User: The target is a bacterial DNA methyltransferase: MQPFTQRVISVIRSIPPGRVMSYGQVAAAAGSPRAARQVVRILHSSSEKHGLPWHRVVNKLGEVAIQEEEGRYTQRVLLEGEGVEFGLGGRIDLEEYAHIPELESEPEPDEVDTDPDDIL

The starting binder is a nanobody: QVQLVEYGGGSVQAGGYLRLSCVASGSKTNFANMGWYRQAPGKERELVASIISDGYKIYADSVKGRFTISRDNAKNTVYLQMNSLKPEDTAVYYCAALSLGGGPKTYWGQGTQVTVSS

The two are predicted to dock like this:
Amino acid sequence: MQPFTQRVISVIRSIPPGRVMSYGQVAAAAGSPRAARQVVRILHSSSEKHGLPWHRVVNKLGEVAIQEEEGRYTQRVLLEGEGVEFGLGGRIDLEEYAHIPELESEPEPDEVDTDPDDIL
Amino acid sequence: QVQLVEYGGGSVQAGGYLRLSCVASGSKTNFANMGWYRQAPGKERELVASIISDGYKIYADSVKGRFTISRDNAKNTVYLQMNSLKPEDTAVYYCAALSLGGGPKTYWGQGTQVTVSS
């Protein structure tokens, strides 16, 4: 497993119930702040295999962003069940609900996919 | 290629109990989320209970303390134990599973009728 992938998995696993992170926040906490799109790919390939709380990752606007409509509904219901409130326009107030992970040291950046996506 | 099959529906009197099971088969049997939804005639489908890939469980407020979701990974089976049943629990109950691998996809069972008479 790639070191960046391991760090992303560790960050996502650390998100407690009732808290969220954006894809970009996860990427930054994992050592590659421009790699939000790679975080999306890791969530899709690894959540089942590693038992991740995938529903606690949202976009930077505080929106659930799964491309499949029933999956978006599922993510919202799971977050509401943990006490997360959705405001107008289906947006979570990230100032209220964001989790700030604690890191002991910053790893060196790995080469990862850095294609920007401004809303992740 | 993925099939979900519900078992255990039926008719019972108020205060009774039922146990539903959902067996997953096909090309994929491990999911990001599995759960139970229900739909009464003329009403929207609603979440009843869900179990996430990390083992976390969520229940609708209307069933908390009465229903229990559980999972047997060796049998690819998710269960819903329904205790203290009320007429308001009458609905078609659907098993659903969310896969994220290969792009997000939701799979549904065919549904099983639960009828609770007063």

Where do they meet?

Reply: Numbering each chain sequentially, the binder's CDR1 and CDR3 loops share target Trp54. CDR3 also reaches target His44, Glu48 and Glu68, while CDR2 and the framework cover the target's helical Tyr73 to Glu82 stretch. Every structure and binding verdict here comes from computation, not experiment.

User: Binder Ser50 grazes target Leu78, and binder Leu100 rests against His44 and Trp54. Is Ser50Lys + Leu100Val a gain-of-binding variant?

Reply: No, predicted binding falls sharply, with no reliable pose. Lysine may crowd the interface, or valine may be too short.

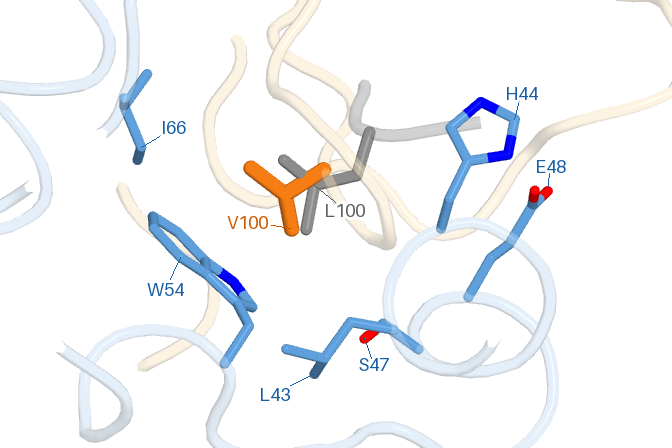
Leu100Val near target His44 and Trp54, with the old side chain gray, the new orange and target residues blue. In every panel, a dashed line is a polar contact in that particular model; only those that persist from model to model count as bonds in the text.

User: Binder Ser53 hydrogen-bonds to the target backbone, and Tyr56 touches target Pro17 and Glu82. Is Ser53His + Tyr56Trp + Leu100Phe stronger or weaker?

Reply: Weaker, as modelled. Phenylalanine adds target Ser47 and Ile66, but losing the serine's bonds and tyrosine's packing probably outweighs that.

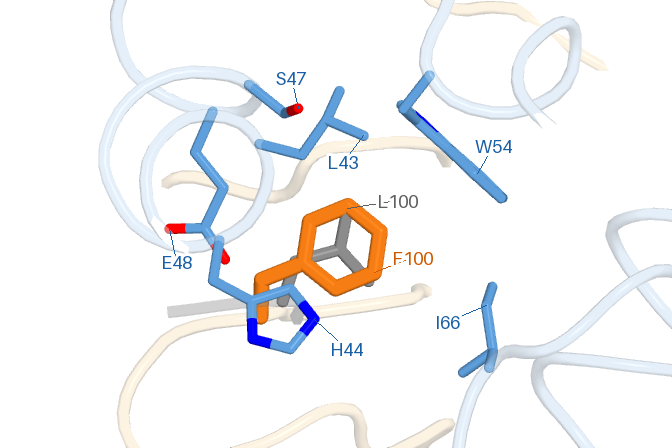
Leu100Phe near target Ser47, Trp54 and Ile66.

User: Binder Met34 has no steady contact, while Gly101's backbone bonds to target His44 and Glu48. Could Met34Glu + Gly101Ser weaken the interaction?

Reply: Unlikely; it is predicted to strengthen it, and becomes the running best. Binder Ser101 keeps both bonds, and it and Ser99 each add one to target Glu48. These may help, though neither edit is isolated.

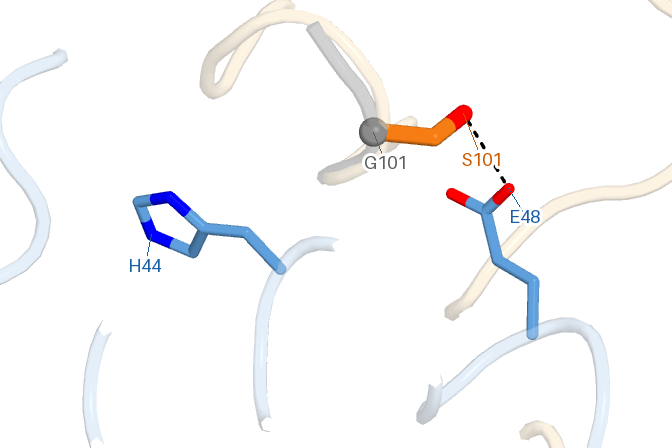
Gly101Ser beside target His44 and Glu48.

User: Binder Phe31 brushes target Glu48, while Asn33 and Leu100 touch target Trp54. Explain what Phe31Tyr + Asn33Tyr + Leu100His does.

Reply: It greatly impairs predicted binding, leaving no dependable pose. Extra bulk at 33 or polarity at 100 may suit the tryptophan's surroundings poorly.

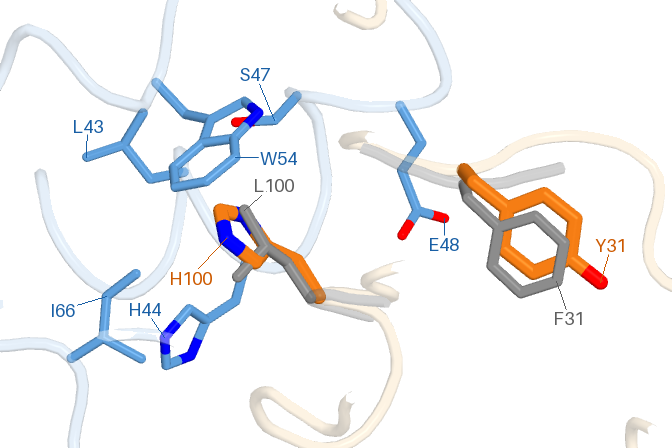
Leu100His and Phe31Tyr around target Glu48 and Trp54.

User: Binder Thr106 bonds to target Glu68 through backbone and side chain, and touches Glu70. Which way does Thr106Ile shift affinity?

Reply: Steeply downward, in the prediction. Isoleucine keeps the Glu70 contact but loses both bonds, suggesting that threonine's hydroxyl anchors the binder at this acidic patch.

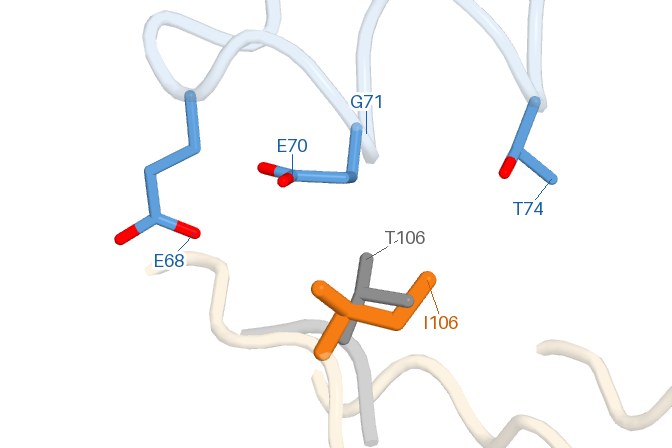
Thr106Ile beside target Glu68 and Glu70.

User: Binder Asp54 meets target Leu52 and Pro53, and Leu100 still meets His44 and Trp54. True or false: Asp54Glu + Leu100Ile boosts affinity.

Reply: False; predicted affinity drops. Glutamate makes no steady contact, isoleucine loses target His44, and binder Ser53 loses its bonds. Shape seems to matter even when chemistry is conserved.

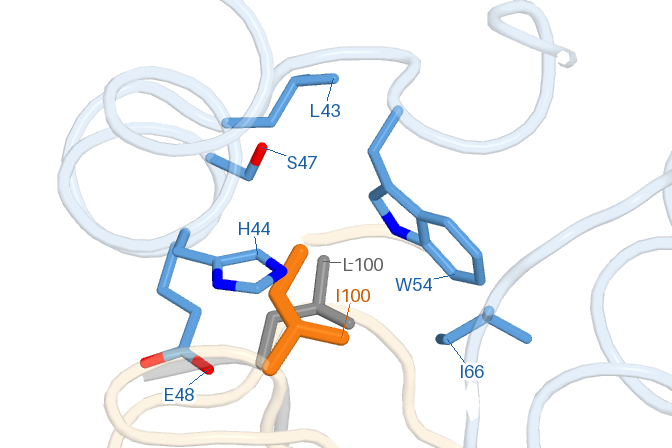
Leu100Ile near target His44, Ser47 and Trp54.

User: Binder Tyr56 touches target Pro17 and Glu82, and Ile58 covers target Leu78, Gly81 and Glu82. Does Tyr56Glu + Ile58Ser gain binding?

Reply: No, a large loss is predicted, with no trustworthy pose. Serine probably sacrifices nonpolar packing, and glutamate may repel Glu82.

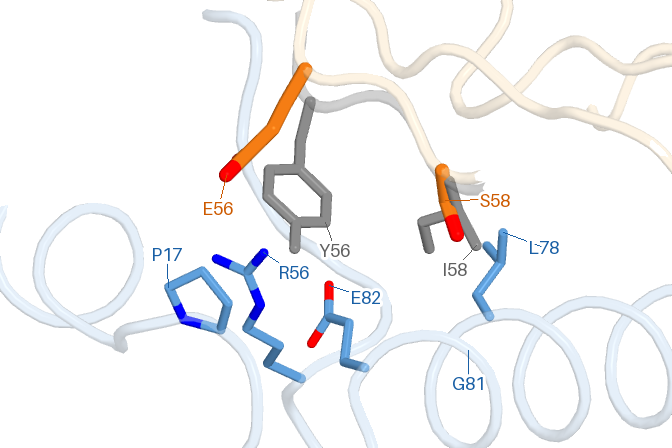
Tyr56Glu + Ile58Ser laid onto the earlier pose, near target Pro17, Leu78 and Glu82.

User: Binder Lys28 currently lacks steady contacts, while Asn33 and Leu100 share target Trp54. Is Lys28Val + Asn33Thr + Leu100Phe stronger or weaker?

Reply: Stronger by prediction, making it the running best. Valine stays uninvolved, threonine keeps Trp54, and phenylalanine spans target His44, Ser47 and Trp54. Its ring may fit that aromatic patch, but it also appears in a losing variant, so it cannot take sole credit.

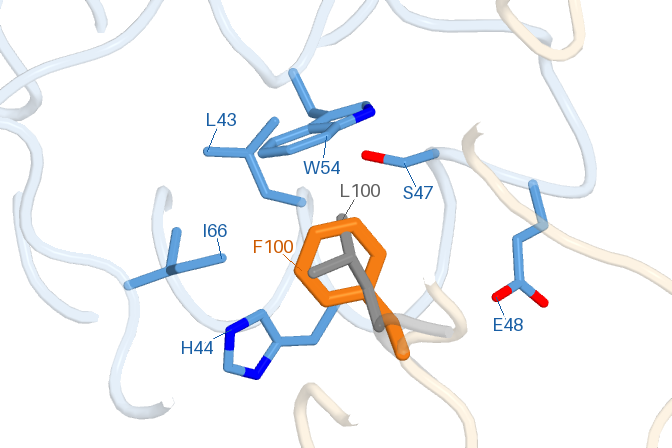
Leu100Phe near target His44, Ser47 and Trp54.

User: Binder Ala32 lies against target Trp54. Could Ala32Phe weaken the interaction?

Reply: Yes, severe weakening is expected, and no clear pose emerges. There is probably too little room for a ring.

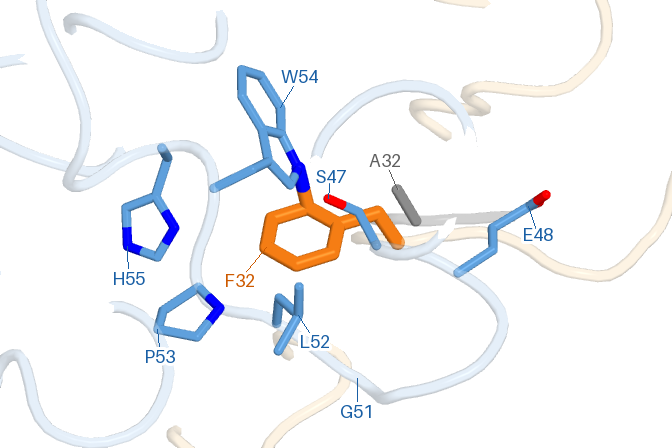
Ala32Phe near target Ser47, Glu48 and Trp54.

User: Binder Ala32 touches target Trp54, Ile58 covers the target helix, and binder Lys57 has no steady partner. What does Ala32Ile + Lys57Ser + Ile58Val do?

Reply: It impairs modelled binding. Ile32 adds target Ser47 and Glu48, while Val58 trades target Gly81 and Glu82 for Val77, perhaps reflecting a less favorable seating.

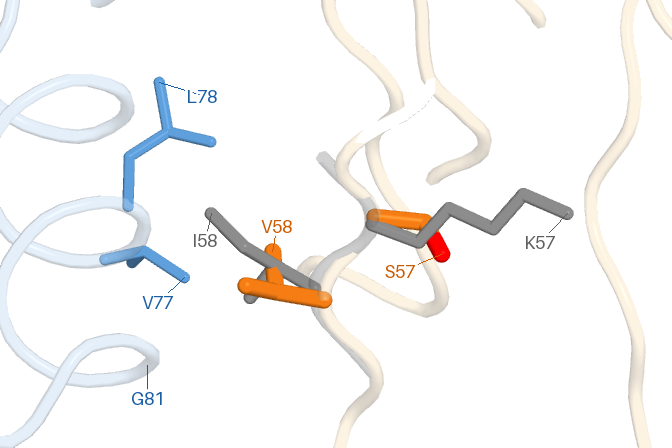
Ile58Val and Lys57Ser near target Val77 and Leu78, with the old binder laid onto the new pose.

User: Binder Asn30 grazes target Glu48, Glu34 lacks steady contacts, and Tyr56 meets target Pro17 and Glu82. Predict the affinity shift for Asn30Arg + Glu34Met + Tyr56Arg.

Reply: Downward; a large drop is expected. Arg30 reaches target Glu48 and Lys49, but binder Arg56 lands near the target's own Arg56, suggesting charge repulsion.

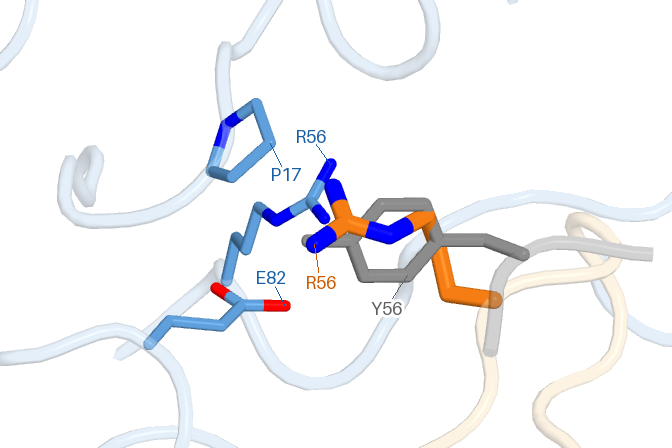
Tyr56Arg near target Pro17, Arg56 and Glu82.

User: Binder Thr33 and Phe100 touch target Trp54, and Pro104 meets target His44 and Ile66 through Glu68. True or false: Thr33Asn + Phe100Leu + Pro104Ala raises affinity.

Reply: False; computed affinity falls. Both reverted residues keep Trp54, but leucine loses target Ser47 and alanine only skims Ile66 and Glu68. Reduced packing is a plausible cause.

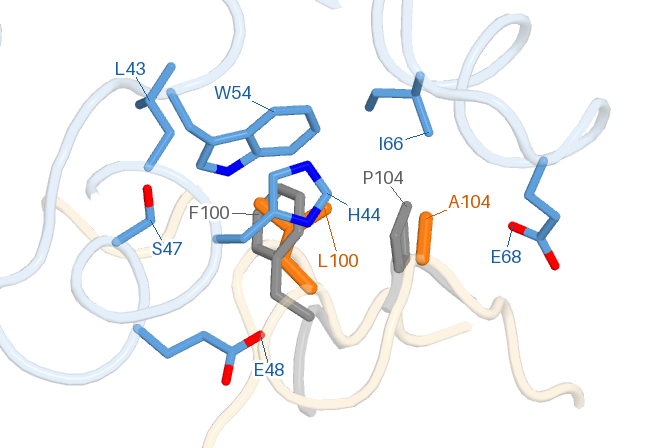
Phe100Leu and Pro104Ala near target His44, Trp54 and Ile66.

User: Binder Ser53 bonds to target Ser47's backbone, Ile58 covers the helix, and Lys105 brushes target Glu68. Is Ser53Arg + Ile58Asn + Lys105Glu a gain-of-binding variant?

Reply: No, predicted binding is far poorer and the pose uncertain. A lost bond, lost nonpolar packing or repulsion from Glu68 could each contribute.

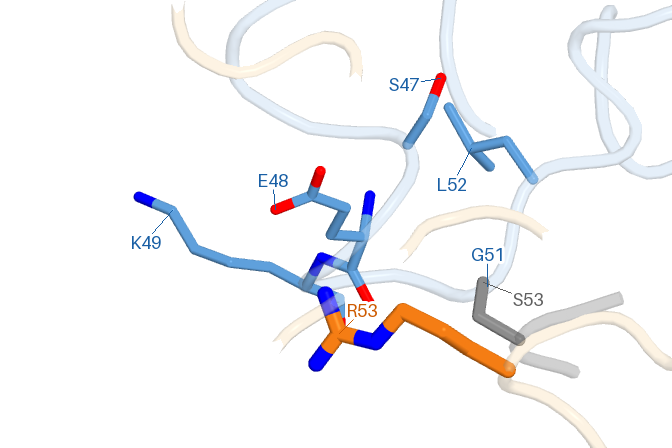
Ser53Arg laid onto the earlier pose, near target Ser47 and Glu48.

User: Binder Asn30 grazes target Glu48, Ala32 meets Trp54, and Ile58 covers the helix. Is Asn30Arg + Ala32Pro + Ile58Val stronger or weaker?

Reply: Neither; it is predicted to be about equal, so the running best stands. Arginine and proline contact Glu48, while valine loses target Glu82. Hydrogen bonds gained and lost elsewhere may cancel.

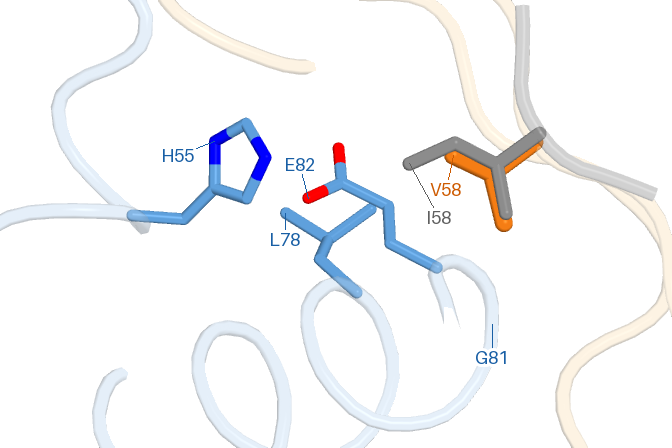
Ile58Val near target Leu78, Gly81 and Glu82.

User: Binder Asp54 touches target Gly51, while Ser101 and Lys105 now just skim target Glu48 and Glu68, respectively. Could Asp54Val + Ser101Pro + Lys105Arg weaken binding?

Reply: Yes, considerably, as modelled. All three keep their partners, so their contacts explain little. Proline may strain CDR3, and binder Ser53 loses its bond.

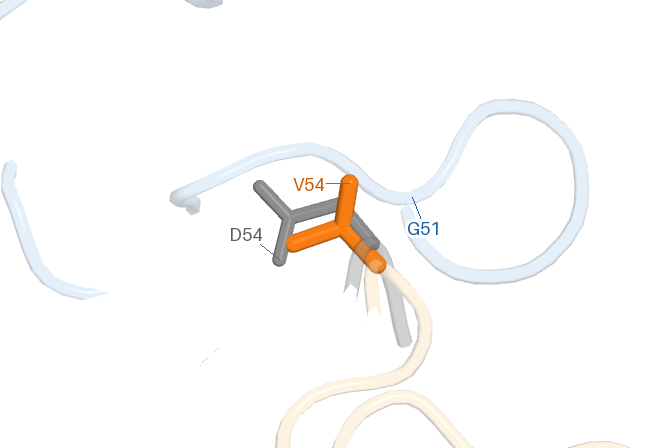
Asp54Val beside target Gly51.

User: Binder Tyr56 still rests on target Pro17 and Glu82. Explain what Tyr56Ile does.

Reply: It enhances predicted binding and becomes the running best. Isoleucine contacts target Pro53 instead, and binder Ala32 regains a backbone bond to target Trp54, although binder Ser53 and Arg45 each lose a bond. A compact nonpolar side chain may settle better against this target loop.

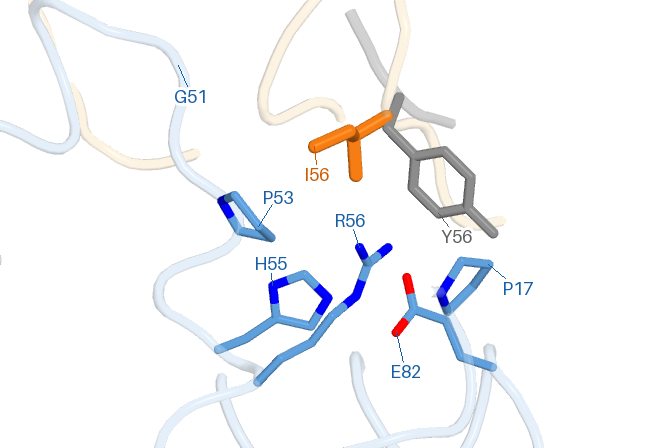
Tyr56Ile near target Pro17, Pro53 and Glu82.

User: Binder Ile52 contacts target Gly51 and His55, and Ser99 brushes target Glu48. Which way does Ile52Gln + Ser99Asp move affinity?

Reply: Far downward by prediction, without a reliable pose. Glutamine may spoil nonpolar packing, and aspartate may repel Glu48.

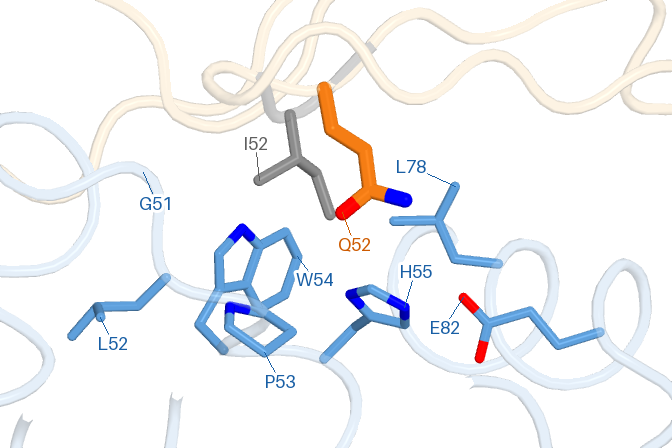
Ile52Gln near target Gly51 and His55.

User: Which design is best overall?

Reply: The one carrying Lys28Val + Asn33Thr + Met34Glu + Tyr56Ile + Leu100Phe + Gly101Ser, with a confidently modelled interface and far better predicted binding than the start: QVQLVEYGGGSVQAGGYLRLSCVASGSVTNFATEGWYRQAPGKERELVASIISDGIKIYADSVKGRFTISRDNAKNTVYLQMNSLKPEDTAVYYCAALSFSGGPKTYWGQGTQVTVSS

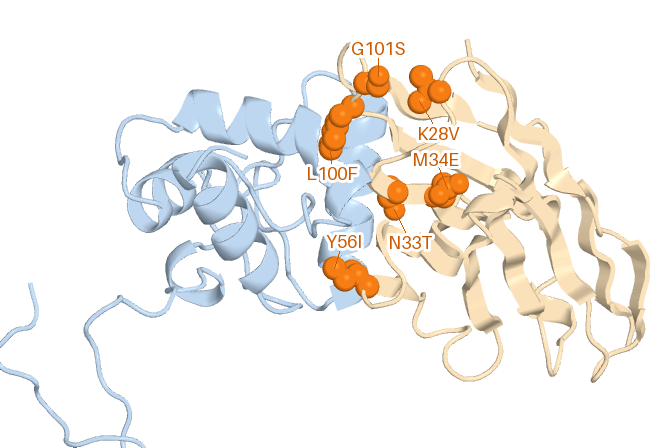
The final complex, with the target pale blue, the binder pale orange and changed side chains as orange spheres.

User: What does this target want from a binder?

Reply: The predictions favor close packing around target Trp54 and His44, supplied by a small residue at binder position 32, phenylalanine at 100 and proline at 104. They favor threonine at 106 for bonding to target Glu68, and isoleucines at 52, 56 and 58 against the target's Gly51 to His55 loop and neighboring helix. Binder framework residues Tyr37, Arg45 and Leu47 also contact the target but go untested.

Single edits support only the choices at 32, 56 and 106; the other preferences are inferred from combinations. The predictions argue against a bulky ring at 32 or losing the hydroxyl at 106 and, less certainly, against charge at 56, polar residues at 52 or 58, and acidic residues facing target Glu48 or Glu68.